The surface this binder covers is made mostly of loops, with a few strand residues, and offers exposed backbone, acidic side chains and small hydrophobic patches. It belongs to a TIGR02594 family protein from an uncultured Caudovirales phage.

Target sequence: MIHSLDGTAARMIEIAAAEIGYHEGANNHTKYQSKDQAWCGAFLMWCAKANQIEVPNVVGTEAGAVAMKKLGQWHETPIPGDFVFFDFIDDNKVRIQHVGIVEKVSANSIITIEGNTSDQVMRKTRKLGAHSQIVGYGRPNYRKAES

Starting design, a 76-residue minibinder: METELQKLYKEFKKEADELEKIAKDNPNYEKYLLKVRQQGKVMARIIEQGIYDKESIENFKEAIEFVKKILKKLEQ

All structures, and all verdicts on whether a mutation helps, hurts or preserves binding, are computed rather than measured. Each step mutates the parent sequence, the best design so far, and only an improvement replaces it. Below, residues numbered 76 or higher are the target's, and the rest are the binder's.

## Step 1: R45F

Problem: Binder R45, in helix 2, hydrogen-bonds to the target backbone at S106 and A107 and rests against A107. What is the expected binding outcome of R45F?

Solution: Probably greatly diminished binding. The variant cannot be placed reliably on the target. A rigid aromatic ring may fit poorly beside this loop.

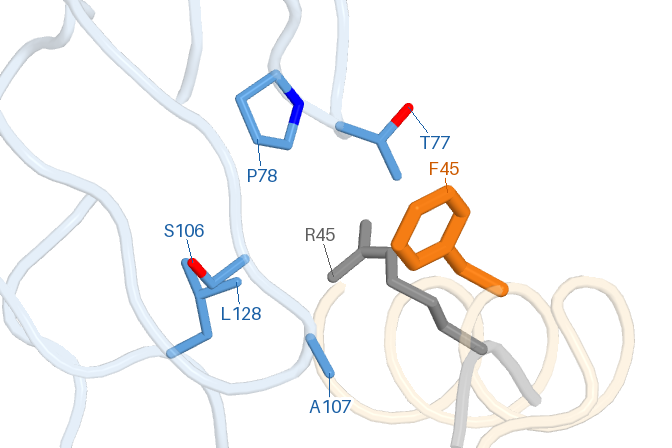
R45F, with the old side chain gray, the new one orange, and target T77, S106, A107 and L128 blue. Here and below, any dashes link polar atoms that lie close in one sampled model; the text goes by what most predictions agree on, which may be fewer bonds.

## Step 2: Q38D

Problem: Q38, in helix 2, hydrogen-bonds to the backbone of target I134. Is the binder worse than the parent sequence after Q38D?

Solution: Yes, it is predicted to bind far worse, and no dependable complex emerges. Aspartate is shorter and lacks glutamine's donor group, and its charge may repel target E76.

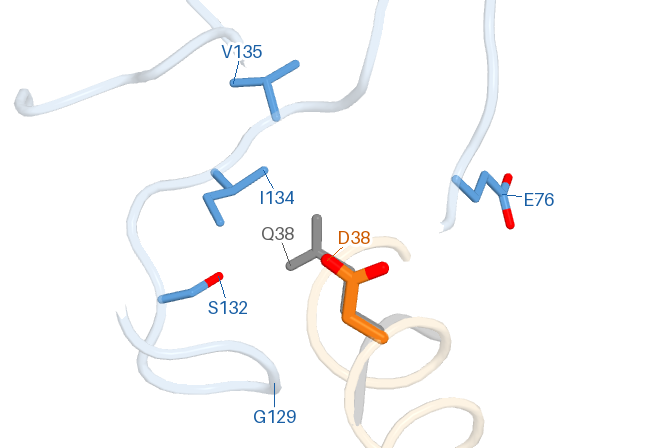
Q38D laid onto the parent's pose, with target E76, I134 and V135.

## Step 3: I46F

Problem: I46, in helix 2, only grazes target A107 and N108. Which tag fits I46F: better, worse or tie?

Solution: Worse, by a large predicted margin. The binder's position becomes uncertain, perhaps because there is too little room for a ring.

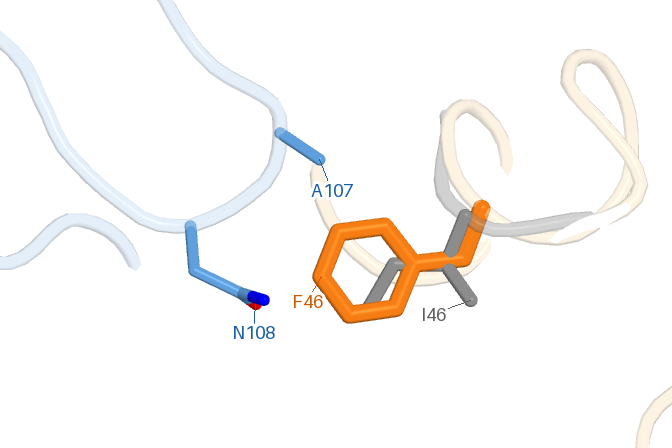
I46F beside target A107 and N108.

## Step 4: K35M and Q39D

Problem: In helix 2, K35 and Q39 both touch target A130 and hydrogen-bond to the backbone of S132 and A130, respectively. What is expected of K35M with Q39D?

Solution: Probably unchanged binding. M35 merely brushes S132, while D39 keeps the A130 bond and meets G129. Binder Y32 gains contact with N92, and E30 leaves V94. These gains and losses may cancel.

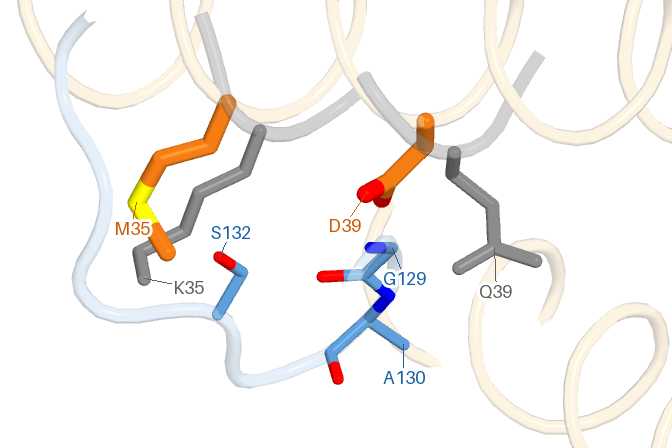
K35M and Q39D with target G129, A130 and S132.

## Step 5: K31S and Y32S

Problem: K31, in helix 2, forms salt bridges with target D87 and D91, hydrogen-bonds to the backbone of I89, D91 and K93, and lies along D91 to V94. Y32 skims N92. Does K31S with Y32S make a worse binder?

Solution: Yes, modelled binding is worse. S31 touches N92 and K93, with a main-chain bond to N92, but S32 has no lasting contact and K35 loses its S132 bond. Losing lysine's network is the likely cause, though neither mutation is isolated.

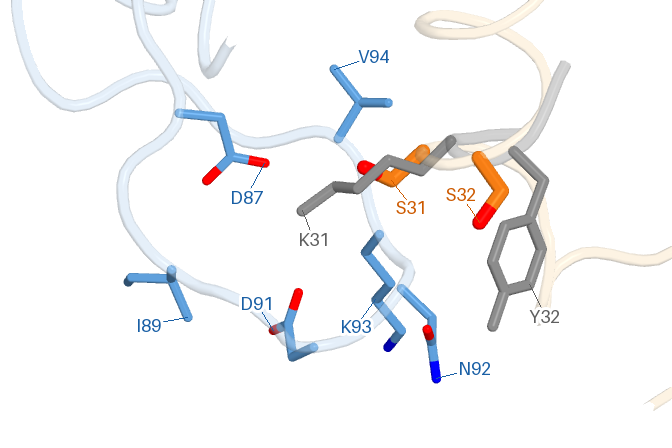
K31S and Y32S with target D87, D91 and N92.

## Step 6: I46H

Problem: I46 makes only glancing contact with target A107 and N108. Is I46H better, worse or a tie?

Solution: Worse, in the prediction. H46 meets A107 and hydrogen-bonds to its backbone and to N108. However, Q39's bond to A130 disappears, as do the contacts of V42 with L128 and F66 with A130. Accommodating the ring may shift the binder off that patch.

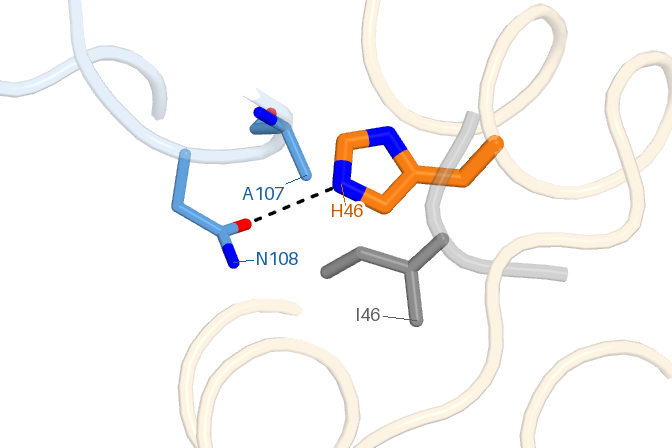
I46H with target A107 and N108.

## Step 7: N28H

Problem: N28, in a binder loop, lightly touches target N92. What binding outcome is expected of N28H?

Solution: Probably no real change. H28 hydrogen-bonds to N92, but such a bond may be worth little more than one to water.

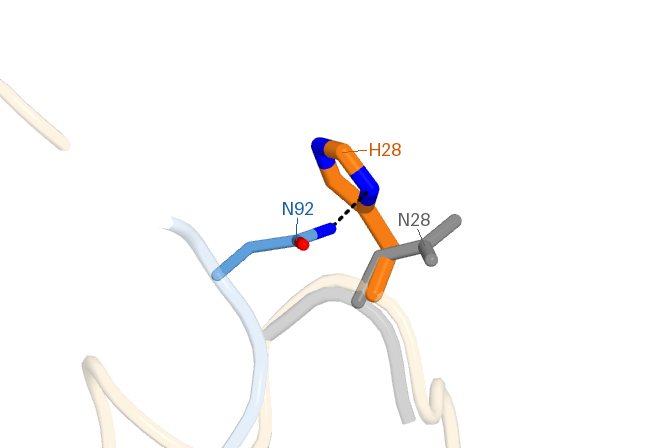
N28H beside target N92.

## Step 8: K31A

Problem: K31 pairs with target D87 and D91 and bonds to their loop's backbone. Is the binder worse after K31A?

Solution: Yes, computed binding is far worse, with no trustworthy placement. Alanine has neither charge nor reach, which suggests that lysine anchors the binder to this loop.

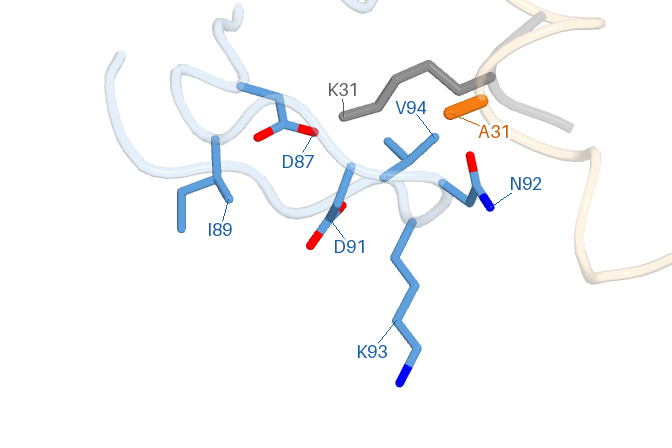
K31A with target D87, I89, D91 and K93.

## Step 9: K31R and F66Y

Problem: K31 holds the target's acidic loop, while F66, in helix 3, leans on target A130. Which tag suits K31R with F66Y: better, worse or tie?

Solution: Better, as predicted, and both mutations enter the parent sequence. R31 forms a salt bridge with D87, hydrogen-bonds to the backbone of D87, I89 and K93, and adds a main-chain bond to N92, though the D91 contacts go. Y66 stays on A130, Y32 meets N92, and Q39 loses its A130 bond. Arginine's broad array of donors may suit the loop, but the credit cannot be divided between the mutations.

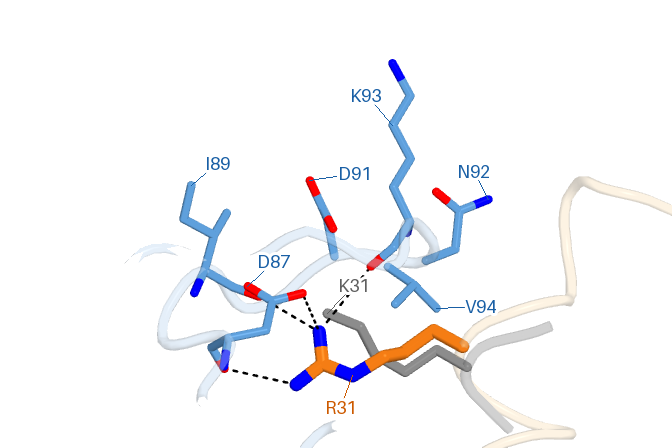
K31R with target D87, I89, N92 and K93.

## Step 10: Q38M

Problem: Q38 now hydrogen-bonds to the backbone of target I134 and V135. What is the expected outcome of Q38M?

Solution: Probably improved binding, so Q38M is kept. M38 nestles against E76, I134 and V135. Binder R37 gains a salt bridge with E76 and R45 a bond to the S106 backbone, while N92 loses its main-chain bond with R31 and its contact with Y32. Flexible nonpolar packing appears to serve this spot better than polar groups do.

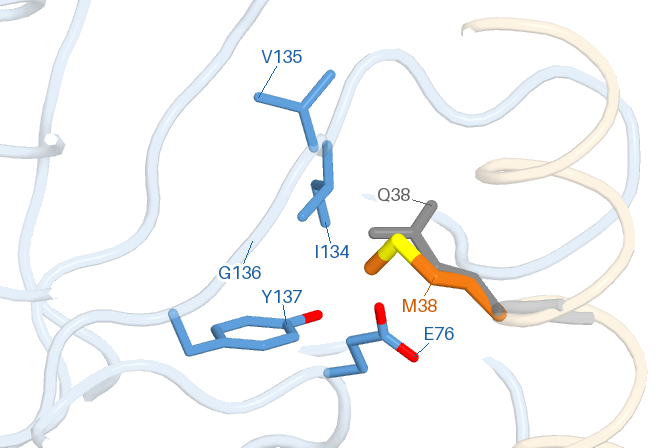
Q38M with target E76, I134, V135, G136 and Y137.

## Step 11: Q39A

Problem: In this parent's model, Q39 lies against target G129 and A130 and hydrogen-bonds to the A130 backbone. Does Q39A make the binder worse?

Solution: No, it is predicted to bind better, and Q39A is carried forward. A39 touches both residues without the bond, and R31 and Y32 recover their lost N92 interactions. A small side chain may let the helix settle more comfortably.

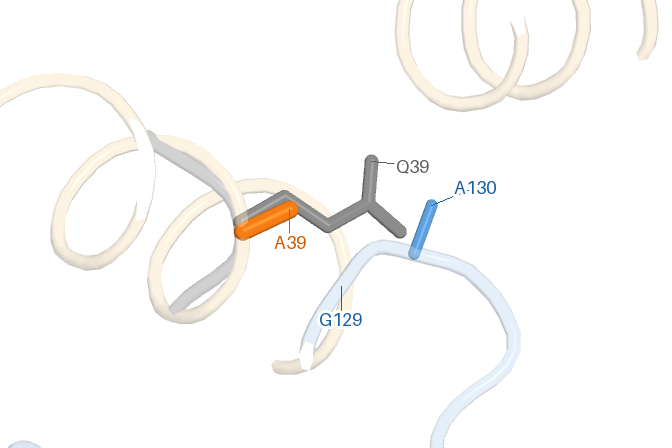
Q39A facing target G129 and A130.

## Step 12: R37K and I46Y

Problem: In helix 2, R37 forms a salt bridge with target E76, and I46 now rests on A107. Is R37K with I46Y better, worse or a tie?

Solution: Worse, and greatly so in the computation, which yields no reliable complex. The earlier rings at position 46 make tyrosine the likelier cause, though R37K may contribute.

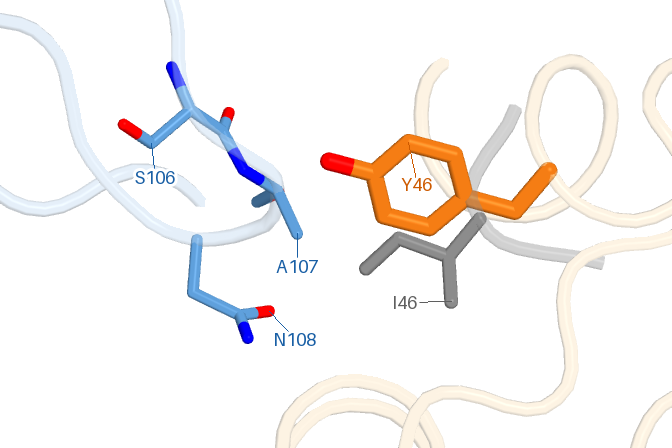
I46Y with target S106, A107 and N108.

## Step 13: A63L

Problem: A63, in helix 3, scarcely reaches target A130. What is A63L expected to do to binding?

Solution: Probably diminish it. L63 presses against G129 and A130, and K35 bonds to the S132 backbone, but A39 loses both its contacts. Leucine seems to displace helix 2 from this patch.

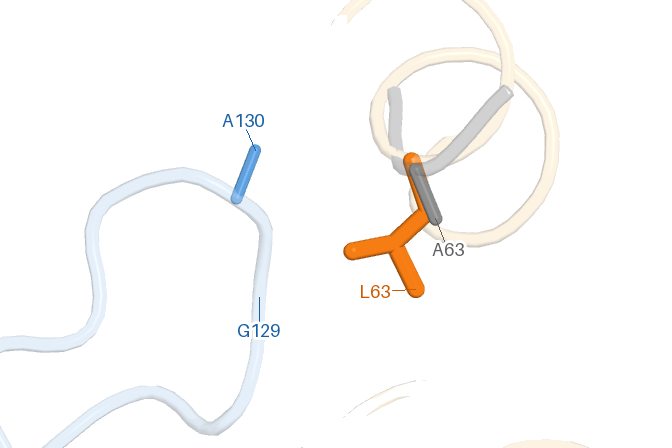
A63L beside target G129 and A130.

## Step 14: R45I

Problem: R45 hydrogen-bonds to the backbone of target S106 and A107. Is the binder worse than the parent sequence after R45I?

Solution: No, predicted binding is about the same, so R45 stays. I45 touches T77 instead, and R31 sits less snugly against D87. Arginine's bonds appear replaceable, which points to ring shape or bulk as the trouble with R45F.

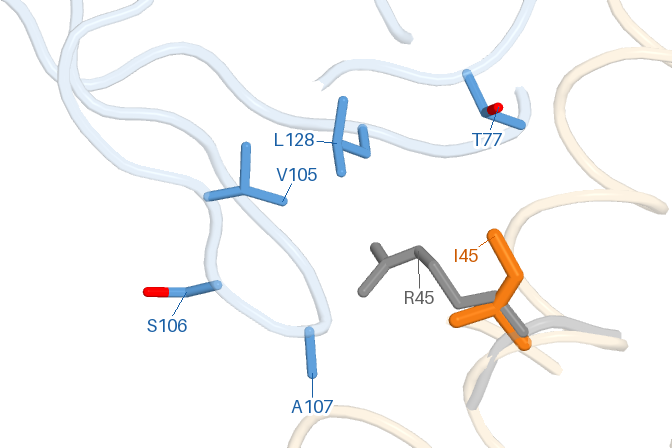
R45I with target T77, S106 and A107.

## Step 15: I46F and A63W

Problem: I46 contacts target A107, and A63 is just within reach of A130. Which tag goes with I46F plus A63W: better, worse or tie?

Solution: Worse, with a steep predicted drop and no settled binding arrangement. Crowding is plausible, since larger side chains have fared poorly at each position separately.

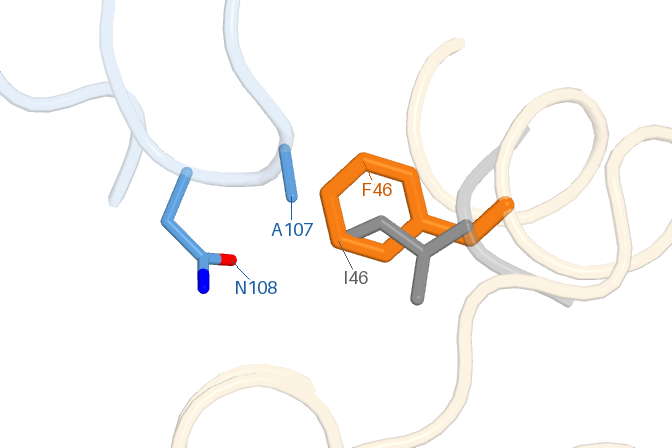
I46F near target A107 and N108.

## Step 16: R31Y

Problem: R31 grips the target's acidic loop through a D87 salt bridge and backbone hydrogen bonds. What is the expected outcome of R31Y?

Solution: Probably diminished binding. Y31 still lies against N92, K93 and V94, but makes none of those polar links. E30 leaves V94, while K35 bonds to the S132 backbone. Bulk apparently cannot replace a positive charge here.

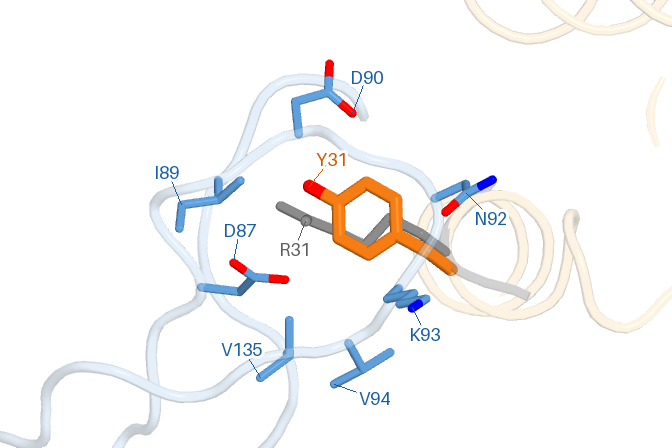
R31Y with target D87, N92, K93 and V94.

## Step 17: N28D

Problem: Loop residue N28 now hydrogen-bonds through its own backbone to target N92. Is the binder worse after N28D?

Solution: No, it is expected to bind about the same, and N28 stays. D28 makes the same bond, which presumably depends little on the side chain.

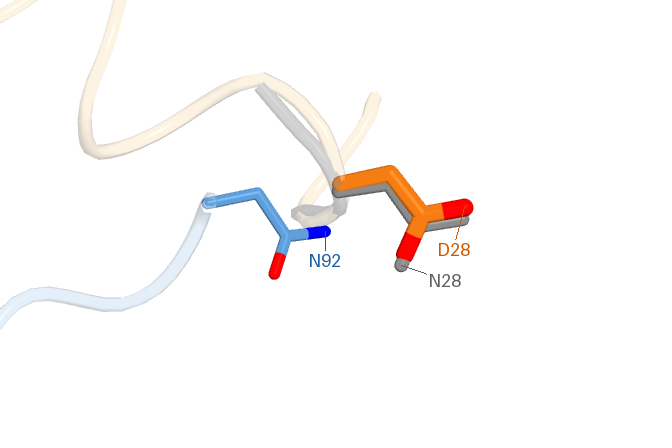
N28D next to target N92.

## Step 18: E30M

Problem: E30, in helix 2, sits against target V94. Should E30M be tagged better, worse or tie?

Solution: Worse, as modelled. M30 only brushes N92, R31 loses its main-chain bond to N92, and R37 parts from E76. Glutamate may help position the helix, though the contacts do not show how.

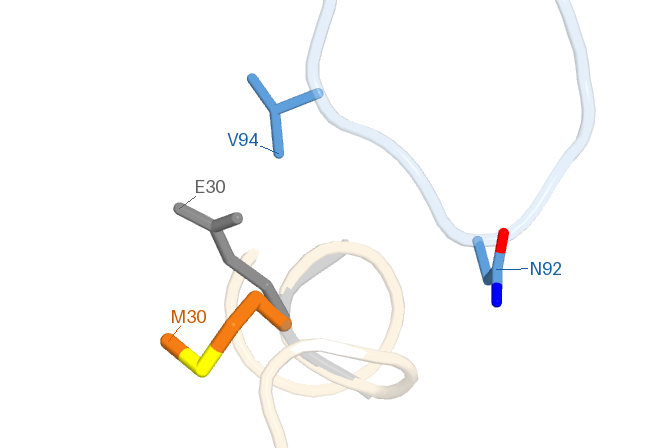
E30M with target N92 and V94.

## Step 19: A39G

Problem: A39 fits against target G129 and A130. What binding outcome is expected of A39G?

Solution: Probably unchanged binding, so A39 stays. G39 hardly meets either residue. Binder F12 reaches A130, Y29 meets N92, and R31 pairs with D90. Meanwhile L34 leaves V94, K41 loosens against E76, and R45 loses its A107 bond. The rearrangement may offset the missing methyl group.

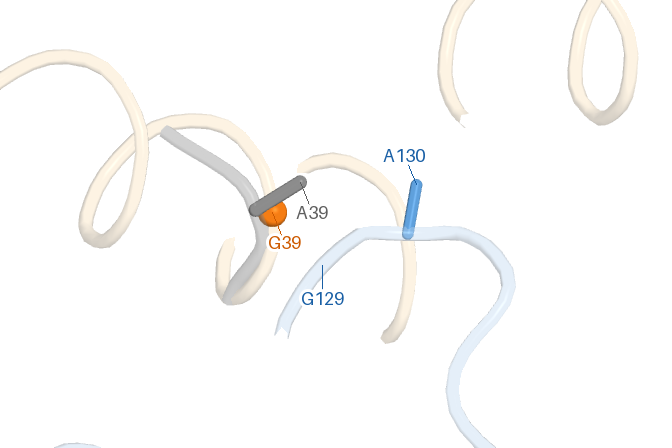
A39G with target G129 and A130.

## The final design

The best design comes from step 11. It carries K31R, Q38M, Q39A and F66Y and is predicted to bind far better than the start.

Final sequence: METELQKLYKEFKKEADELEKIAKDNPNYERYLLKVRMAGKVMARIIEQGIYDKESIENFKEAIEYVKKILKKLEQ

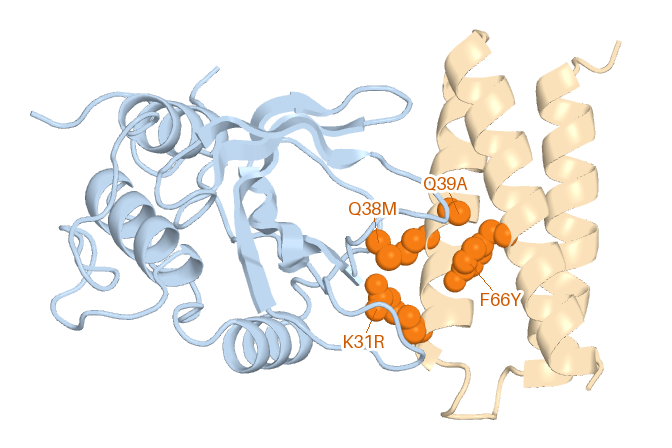
The final complex, with the target pale blue, the binder pale orange and the mutated side chains as orange spheres.

The predictions favor an interface carried by helix 2. Position 31 calls for a long, positive side chain that engages target D87 and the nearby backbone. Position 38 does best with flexible, nonpolar methionine against I134 and V135, and position 39 with a small residue facing G129 and A130. Around them, E30 and L34 cover V94, R37 and K41 pair with E76, and V42 meets L128. From helix 3, Y66 touches A130 and H131, while S56 and N59 hydrogen-bond to N108.

Position 28 tolerates the polar replacements tried, and position 45 accepts arginine or isoleucine. The predictions argue against rings at 45 or 46, added bulk at 63, aspartate at 38, methionine at 30 and an uncharged residue at 31.